# Substitutions in a nanobody against XkdF

The target is the phage-like element PBSX protein XkdF, from an uncultured Caudovirales phage: MATRSRIGVELEGGKVISVYCHHDGYISGVGTDLMEKFPNGTDSSEVEEYIKEGDRSSVDLSYKEWRDERCPPKRRETVSLFFDGDIEEYGYLYTAEGEWLVKKSGSQVERDPVPLAYVLSGTVNI

The starting binder is a nanobody of 113 residues: DVQLVESGGGLVQPGGSLRLSCAASESIAGINLLAWYRQGPGEQRELVAVIFSSGESYYADSVKGRFTISRDNAKNMVYLLMSNLRPEDTAVYYCNRIAHRPWGQGTQVTVSS

Structure prediction before any mutation:
């Protein structure tokens, strides 16, 4: 079944733009694919261009490519509002510091976002 | 909201040591992730170290083995012990919760002979 996520990027001034991603939102799916495509340290403008393409079926397939449909990004005023809003099951955010953060929605224990690299290494479980 | 204030920066020679402090205005016992970041001249701010409420800590490769993050929940303090300092460690150092804004003023560390 589809595991849904949101993928965002932090802009200058702390605002966030984000898109919906329909498939494979879990860590070993979207998480792995984002880190491979945009490793930590990637210029934020590259991630911003990617997010501006609109909602996605998967990390490598946009809605435009999939069904000739473009759903523009949503804006959030802050990083906190992105993570505390509707992130589907997983929220992924590329920060102005050049790293991915991830948060899983619906946990029995409320938790802050965590650096994705630590989750991918198996060091931290969410 | 919790206010975090950095201090302890200064001028130090290469190979030297310095301990940075981060004082919280409220209890940090309920805060899972606290971190130090740094921003060098003309550089992007980068994550340096993270400490979990469990006491587990993680470091950027550039500082592994030289820096130690710690937290003292009883005193509402986070520390960064920096050893074997290098000129490239010169930066403004910031303490914050992961994913939180705004940033504090930071504390300047300058490593120069």
């Amino acid at each position: 079944m589809a595991t849904r996520s949101r993928i965002g990027v932090e802009l200058e001034g702390g605002k966030v733009i984000s898109v919906y991603c329909h498939h494979d939102g879990y860590i070993s799916g979207v998480g792995t694919d984002l880190m491979e495509k945009f490793p930590n340290g990637t210029d934020s403008s590259e991630v911003e261009e990617y997010i501006k393409e609109g909602d996605r079926s998967s990390v490598d397939l946009s809605y435009k490519e999939w069904r000739d449909e473009r759903c523009p990004p949503k804006r959030r005023e802050t990083v906190s509002l992105f993570f505390d809003g509707d992130i589907e099951e997983y929220g992924y955010l590329y920060t102005a510091e050049g790293e991915w953060l991830v948060k899983k929605s619906g946990s029995q224990v409320e938790r802050d976002p965590v650096p994705l690299a630590y989750v991918l290494s198996g060091t931290v479980n969410i | 909201d919790v206010q975090l204030v950095e201090s302890g920066g200064g001028l130090v020679q290469p190979g030297g040591s310095l301990r940075l402090s981060c004082a919280a205005s409220e209890s940090i016992a309920g805060i899972n992730l606290l971190a130090w970041y740094r921003q060098g001249p003309g550089e992007q701010r980068e994550l340096v170290a993270v400490i979990f409420s469990s006491g587990e800590s993680y470091y950027a490769d550039s500082v592994k083995g030289r820096f130690t993050i710690s937290r003292d929940n009883a005193k509402n303090m986070v520390y960064l012990l920096m050893s074997n300092l290098r000129p490239e460690d010169t930066a403004v150092y910031y303490c914050n919760r992961i994913a939180h804004r705004p940033w504090g003023q930071g504390t300047q560390v300058t490593v120069s002979s």

Numbering runs sequentially along each chain and follows no antibody scheme. Every structure and binding outcome here comes from computation, and nothing has been measured.

The site mixes charged and nonpolar surfaces. Target Glu97 meets the binder's framework and, along with target Glu10, forms salt bridges with Arg101 of CDR3. CDR3 also rests on target Phe83, Leu101 and Pro113, while CDR1 touches target Val114 and CDR2 covers target Tyr118, Thr123 and Val124.

Each mutant is made from the best design so far, called the baseline, and is compared with it.

## Y58S, A99L and R101H

The Y58S/A99L/R101H mutant is predicted to behave as a severely compromised binder, with no reliable pose. In the baseline, binder Tyr58 covers target Tyr118, Thr123 and Val124, binder Ala99 fits against target Phe83 and Pro113, and binder Arg101 pairs with the target's glutamates. Serine offers less surface, leucine needs more room, and histidine is mostly uncharged. Any of these could be responsible.

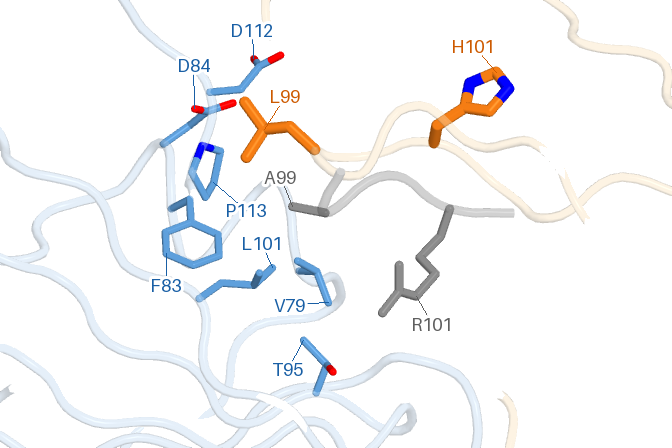
A99L and R101H laid onto the baseline pose near target Phe83, Leu101 and Pro113, with old side chains gray, new ones orange and target residues blue. The close-ups each come from a single predicted structure, whose polar contacts are dashed; the description keeps to bonds found in a majority of the models.

## L33D

The L33D mutant's predicted affinity is far lower than the baseline's, and it cannot be placed confidently on the target. Leu33, in CDR1, lies against target Val114. Aspartate probably pays heavily for shedding water beside a nonpolar partner, and nearby target Asp112 may repel it.

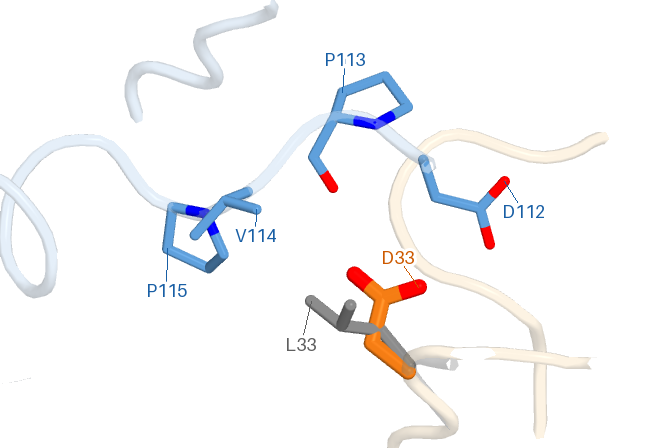
L33D laid onto the baseline pose beside target Asp112, Pro113 and Val114.

## I31N, N32A and L33A

Against the target, the I31N/N32A/L33A mutant is computed to perform far worse than the baseline, again without a dependable pose. Binder Ile31 has no lasting contact to lose, and Asn32 only grazes target Arg111 and Asp112. Shortening binder Leu33 plausibly uncovers target Val114, although the combined substitutions might also reshape CDR1.

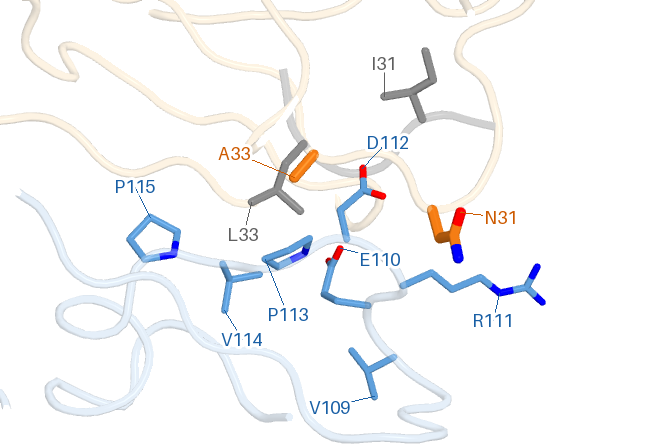
L33A and I31N with the target stretch from Val109 to Pro115.

## Y58I

Following Y58I, the modelled complex shows essentially unchanged binding. Isoleucine keeps the tyrosine's contacts with target Tyr118 and Thr123 but no longer reaches Val124. This CDR2 position apparently does not need an aromatic ring. With no clear gain, the baseline keeps Tyr58.

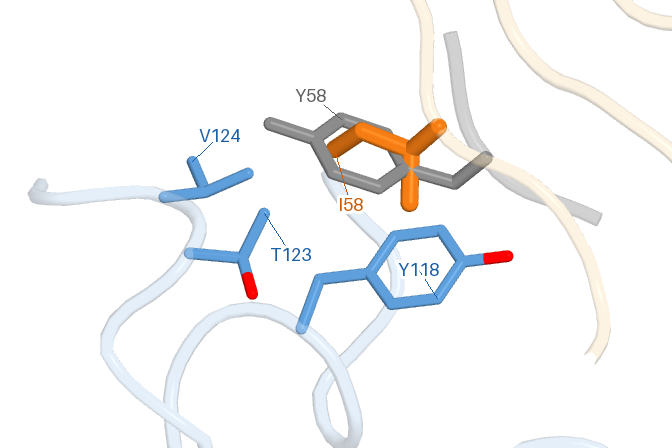
Y58I beside target Tyr118, Thr123 and Val124.

## Y58V

I'd call Y58V a big winner for predicted binding, and it becomes the baseline. Valine touches only target Tyr118, yet the interface gains elsewhere: binder Asn32 hydrogen-bonds to target Glu110, binder Phe52 reaches target Tyr118, and binder Arg101 leans on target Val79. Binder Leu47 loses its contact with target Glu99.

The smaller side chain may let the nanobody settle differently, so the benefit could lie mostly away from the substituted position.

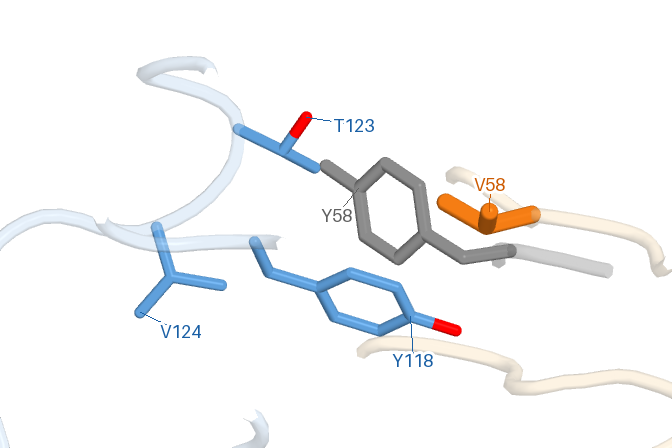
Y58V beside target Tyr118, Thr123 and Val124.

## N32L, V58F and R101K

The N32L/V58F/R101K mutant is expected to behave as a badly weakened binder, and no convincing pose emerges. Leucine cannot make binder Asn32's hydrogen bond to target Glu110, and phenylalanine restores bulk beside target Tyr118. Lysine keeps the charge but lacks arginine's broad guanidinium group, which may matter for spanning target Glu10 and Glu97. The effects cannot be separated.

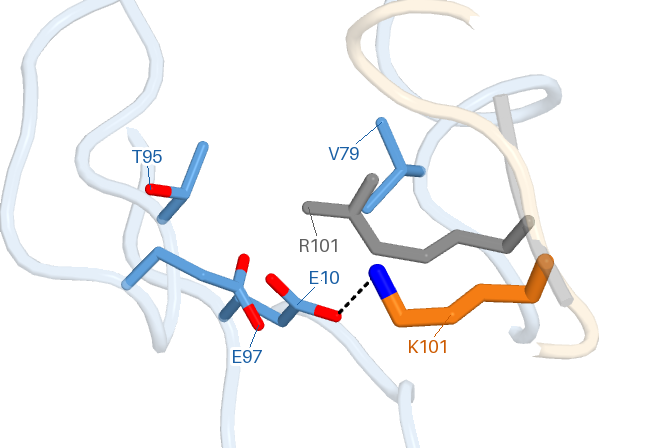
R101K among target Glu10, Val79, Thr95 and Glu97.

## L33R, I98M and R101Y

The computed affinity of the L33R/I98M/R101Y mutant falls far below the baseline's, and its placement is uncertain. Arginine brings a charge to the contact with target Val114, while tyrosine removes the charge facing the target's glutamates. Flexible methionine also replaces binder Ile98, which rests on target Leu101 and Pro115. The charge changes look the likelier causes, but neither is isolated.

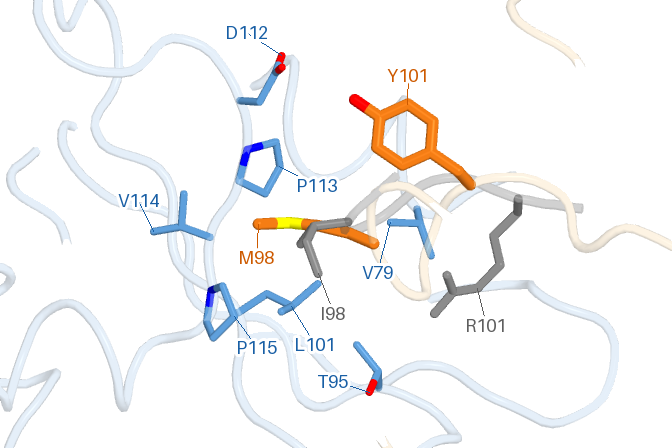
I98M and R101Y laid onto the baseline pose near target Val79, Leu101 and Pro115.

## L33K, V58W and R101H

Against the target, the L33K/V58W/R101H mutant is predicted to fare much worse than the baseline, with no trustworthy pose. Lysine puts a charge by target Val114, tryptophan may crowd target Tyr118, and histidine is a poor replacement in the salt bridges to target Glu10 and Glu97. The damage could come from any of these regions.

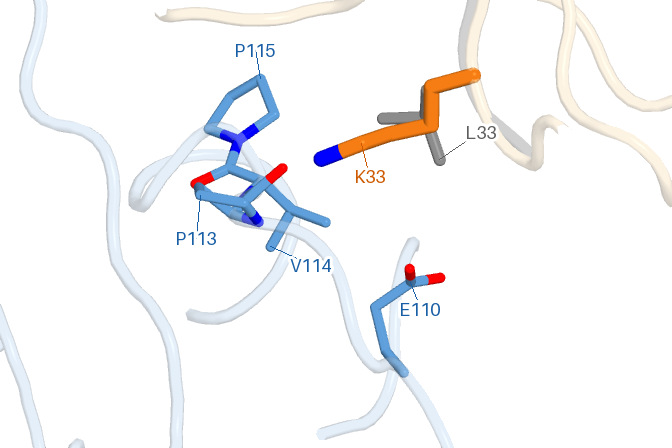
L33K laid onto the baseline pose near target Glu110, Pro113, Val114 and Pro115.

## G30D, F52Y and A99V

Following G30D, F52Y and A99V, the complex shows greatly impaired predicted binding and no settled pose. Binder Gly30 makes no persistent contact, though replacing glycine can restrict a loop. Tyrosine adds a hydroxyl where binder Phe52 meets target Tyr118 and Val124, and valine adds branching where binder Ala99 meets target Pro113. Even small additions may be awkward at close contacts, so the baseline still differs from the start only by Y58V.

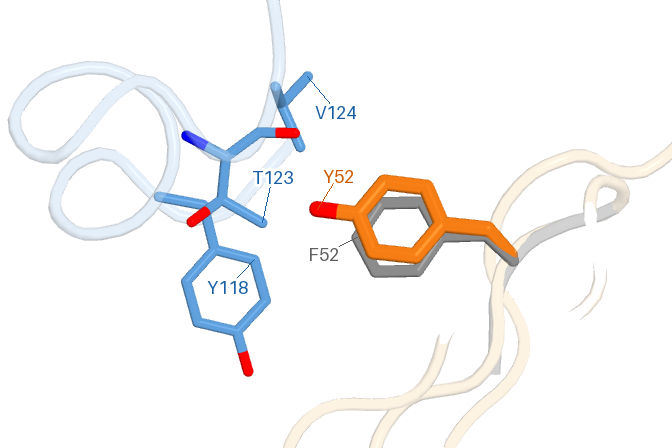
F52Y laid onto the baseline pose beside target Tyr118, Thr123 and Val124.

## N32D, V50T and V58I

I'd call N32D/V50T/V58I a winner for predicted binding, and all three substitutions enter the baseline. Binder Asp32 trades the hydrogen bond to target Glu110 for a salt bridge with target Arg111. Binder Thr50, shaped much like valine, stays against target Tyr118 and adds a hydrogen bond to it. Binder Ile58 touches that same tyrosine and extends to target Thr123. Each change makes chemical sense, but the gain belongs to the set.

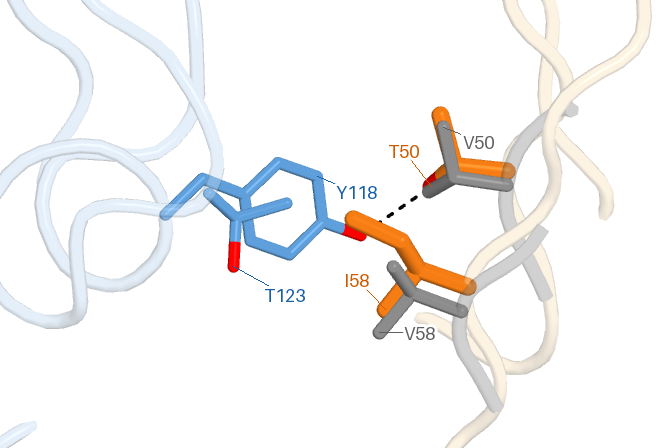
V58I and V50T beside target Tyr118 and Thr123.

## T50L, I58Y and I98S

In the prediction, the T50L/I58Y/I98S mutant behaves as a much poorer binder, lacking a reliable pose. Leucine cannot keep binder Thr50's hydrogen bond to target Tyr118, and both it and binder Tyr58 add bulk around that ring. Serine removes most of the surface that binder Ile98 presents to target Leu101 and Pro115. Crowding in one place and lost packing in another may both contribute.

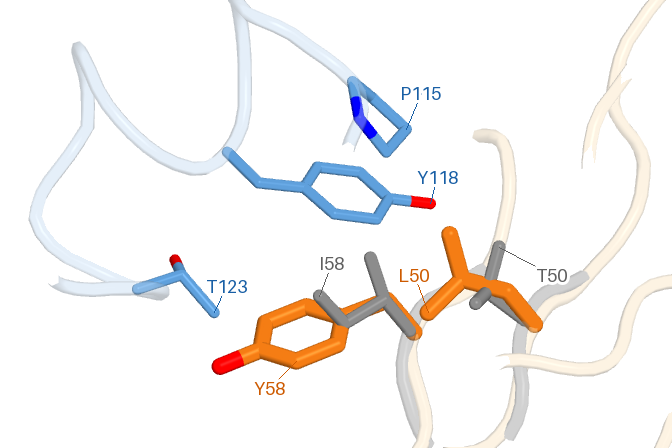
I58Y and T50L laid onto the baseline pose near target Pro115, Tyr118 and Thr123.

## F52Y

Seemingly, the F52Y mutant's affinity is far lower than the baseline's, as modelled. Binder Tyr52 still touches target Val124 but loses phenylalanine's contact with target Tyr118, and binder Arg101 slips off target Val79. The added hydroxyl gains no hydrogen bond to the target and may nudge the binder out of position. This substitution could also account for much of the loss with G30D/F52Y/A99V.

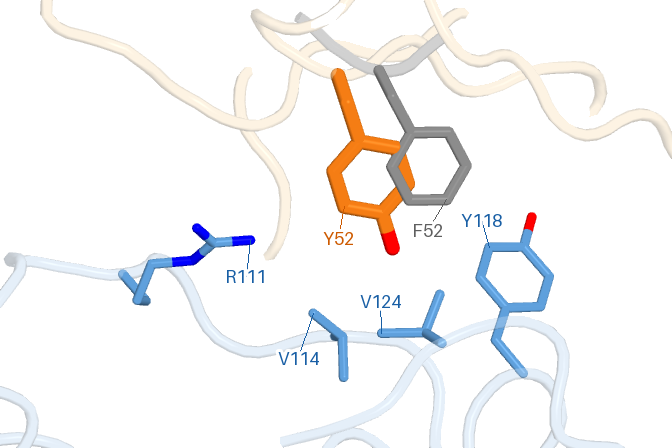
F52Y among target Arg111, Val114, Tyr118 and Val124.

## D32Y, A99I and R101T

Against the target, the D32Y/A99I/R101T mutant is expected to perform far worse than the baseline. It does make new contacts: binder Tyr32 reaches target Val114, binder Ile99 spreads from target Pro113 to Val79, Phe83 and Leu101, and binder His100 hydrogen-bonds to target Ser80 and Asp112.

However, the salt bridges to target Arg111, Glu10 and Glu97 disappear, binder Thr101 finds no stable partner, and binder Ile98 leaves target Pro115. The extra contacts apparently cannot repay these losses.

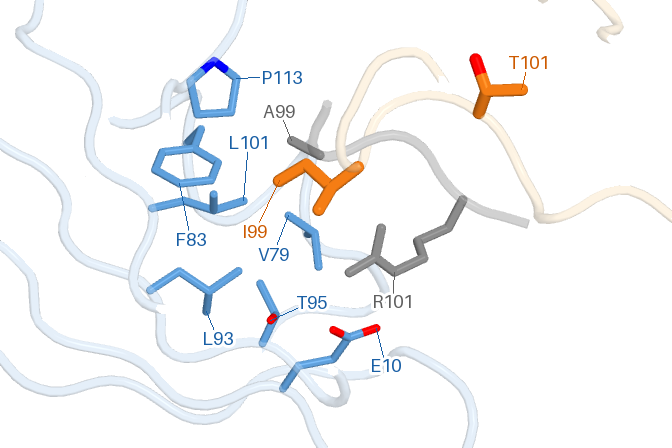
A99I and R101T among target Glu10, Val79, Phe83, Leu101 and Pro113.

## I58T

Following I58T, the computed complex shows sharply impaired binding. Binder Thr58 stays against target Tyr118 and even hydrogen-bonds to it, but loses target Thr123, while binder Ile98 loses target Pro115. Valine does well here without reaching target Thr123, so polarity is a likelier explanation than length. A new hydrogen bond need not cover the cost of taking a hydroxyl out of water.

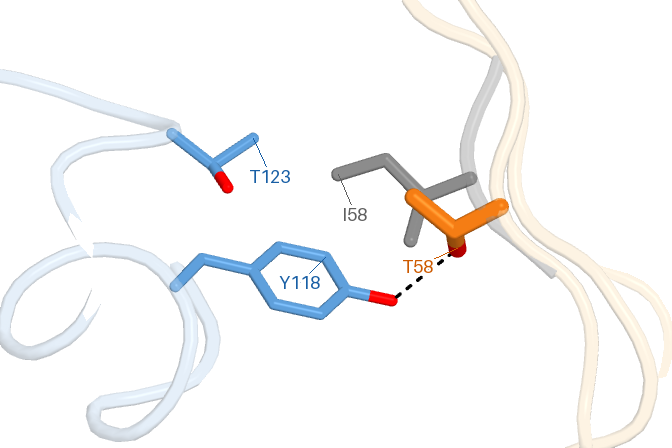
I58T beside target Tyr118 and Thr123.

## D32S

I'd call D32S a loser for predicted binding, though the drop is less severe than with I58T. The salt bridge to target Arg111 is gone, and serine merely brushes target Asp112. This single substitution suggests that binder Asp32 contributes in its own right, and the baseline retains it.

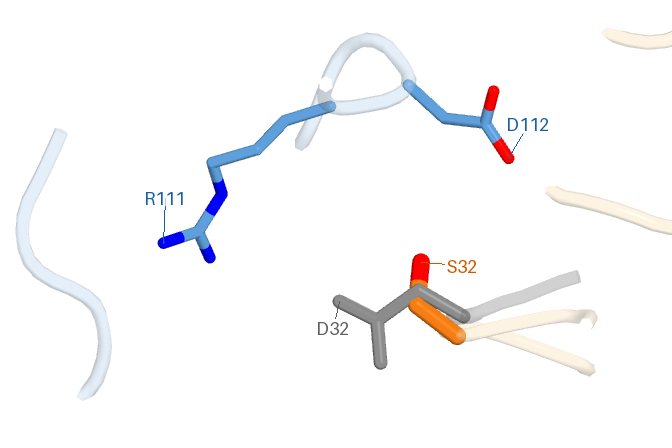
D32S beside target Arg111 and Asp112.

## F52L, S54G and E56N

The F52L/S54G/E56N mutant is predicted to behave as an improved binder and becomes the baseline. Binder Leu52 gives up target Tyr118 and only grazes target Val124, while binder Leu33 now reaches target Tyr118. Binder positions 54 and 56 have no lasting target contact before or after.

The contacts do not readily explain the gain. A less bulky, more flexible CDR2 might help, as might removing a negative charge near an acidic target. Since both Leu52 and Tyr52 lose target Tyr118, that loss alone is unlikely to explain the F52Y result.

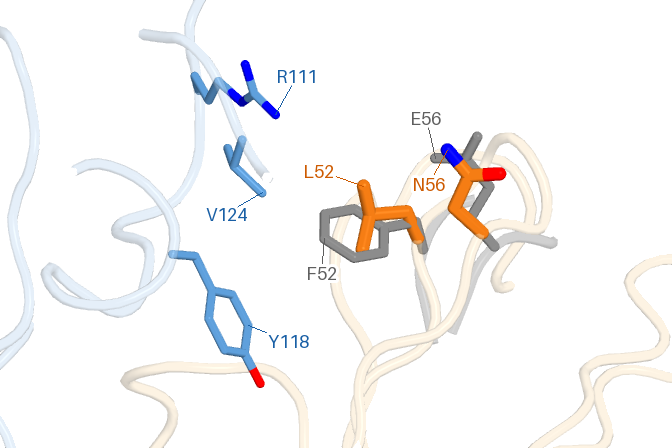
F52L and E56N with target Arg111, Tyr118 and Val124.

## L33Y

The L33Y mutant's predicted affinity is higher than the baseline's, and the substitution is kept. Tyrosine gives up leucine's contact with target Tyr118 but retains Val114 and extends over target Asp112, Pro113 and Val124. Next door, binder Asp32 now lies against target Arg111 and hydrogen-bonds to the backbone of target Asp112, although this brings like charges close together. A broad, uncharged ring seems to suit this surface, consistent with the poor predictions for mutants carrying alanine or a charge here.

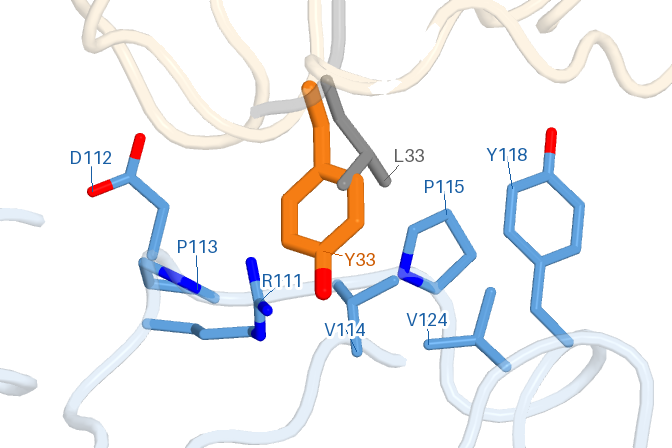
L33Y among target Arg111, Asp112, Pro113, Val114, Tyr118 and Val124.

## The resulting design

The best design overall carries N32D, L33Y, V50T, F52L, S54G, E56N and Y58I: DVQLVESGGGLVQPGGSLRLSCAASESIAGIDYLAWYRQGPGEQRELVATILSGGNSIYADSVKGRFTISRDNAKNMVYLLMSNLRPEDTAVYYCNRIAHRPWGQGTQVTVSS

Its predicted binding is far better than that of the starting nanobody, and its interface is modelled with confidence.

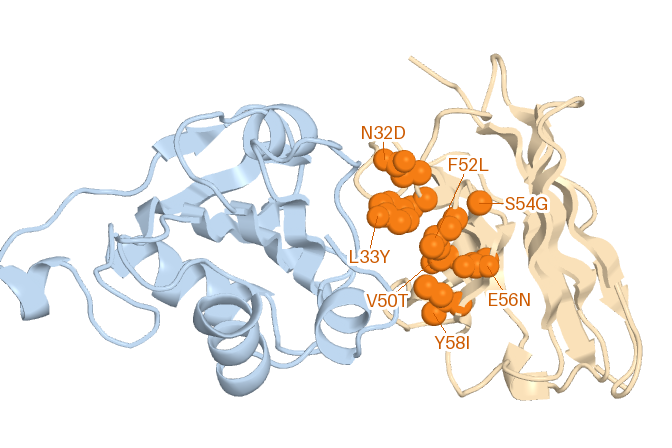
The whole final complex, with the target pale blue, the binder pale orange and side chains that differ from the start as orange spheres.

## What this target wants from a binder

Along the target's loop from Arg111 to Val114, the predictions favor aspartate at binder position 32 for the salt bridge and a large, uncharged side chain at 33, with tyrosine the best tried.

Around target Tyr118, they favor compact side chains: valine or isoleucine at binder position 58, threonine at 50 and leucine at 52. The last two are supported only in combinations, and Leu52 arrives together with Gly54 and Asn56.

In CDR3, they favor keeping Ile98 and Ala99 on the target's nonpolar patch and Arg101 between target Glu10 and Glu97. Every mutant altering these positions fares much worse, though always with other substitutions present. The final model also pairs binder Arg97 with target Asp112, and framework residues Tyr37, Gln44, Arg45 and Trp103 surround target Glu97, but none of these binder positions is varied.

The predictions argue against a charge at binder position 33, tyrosine at 52 and threonine at 58, and against giving up salt bridges for extra packing.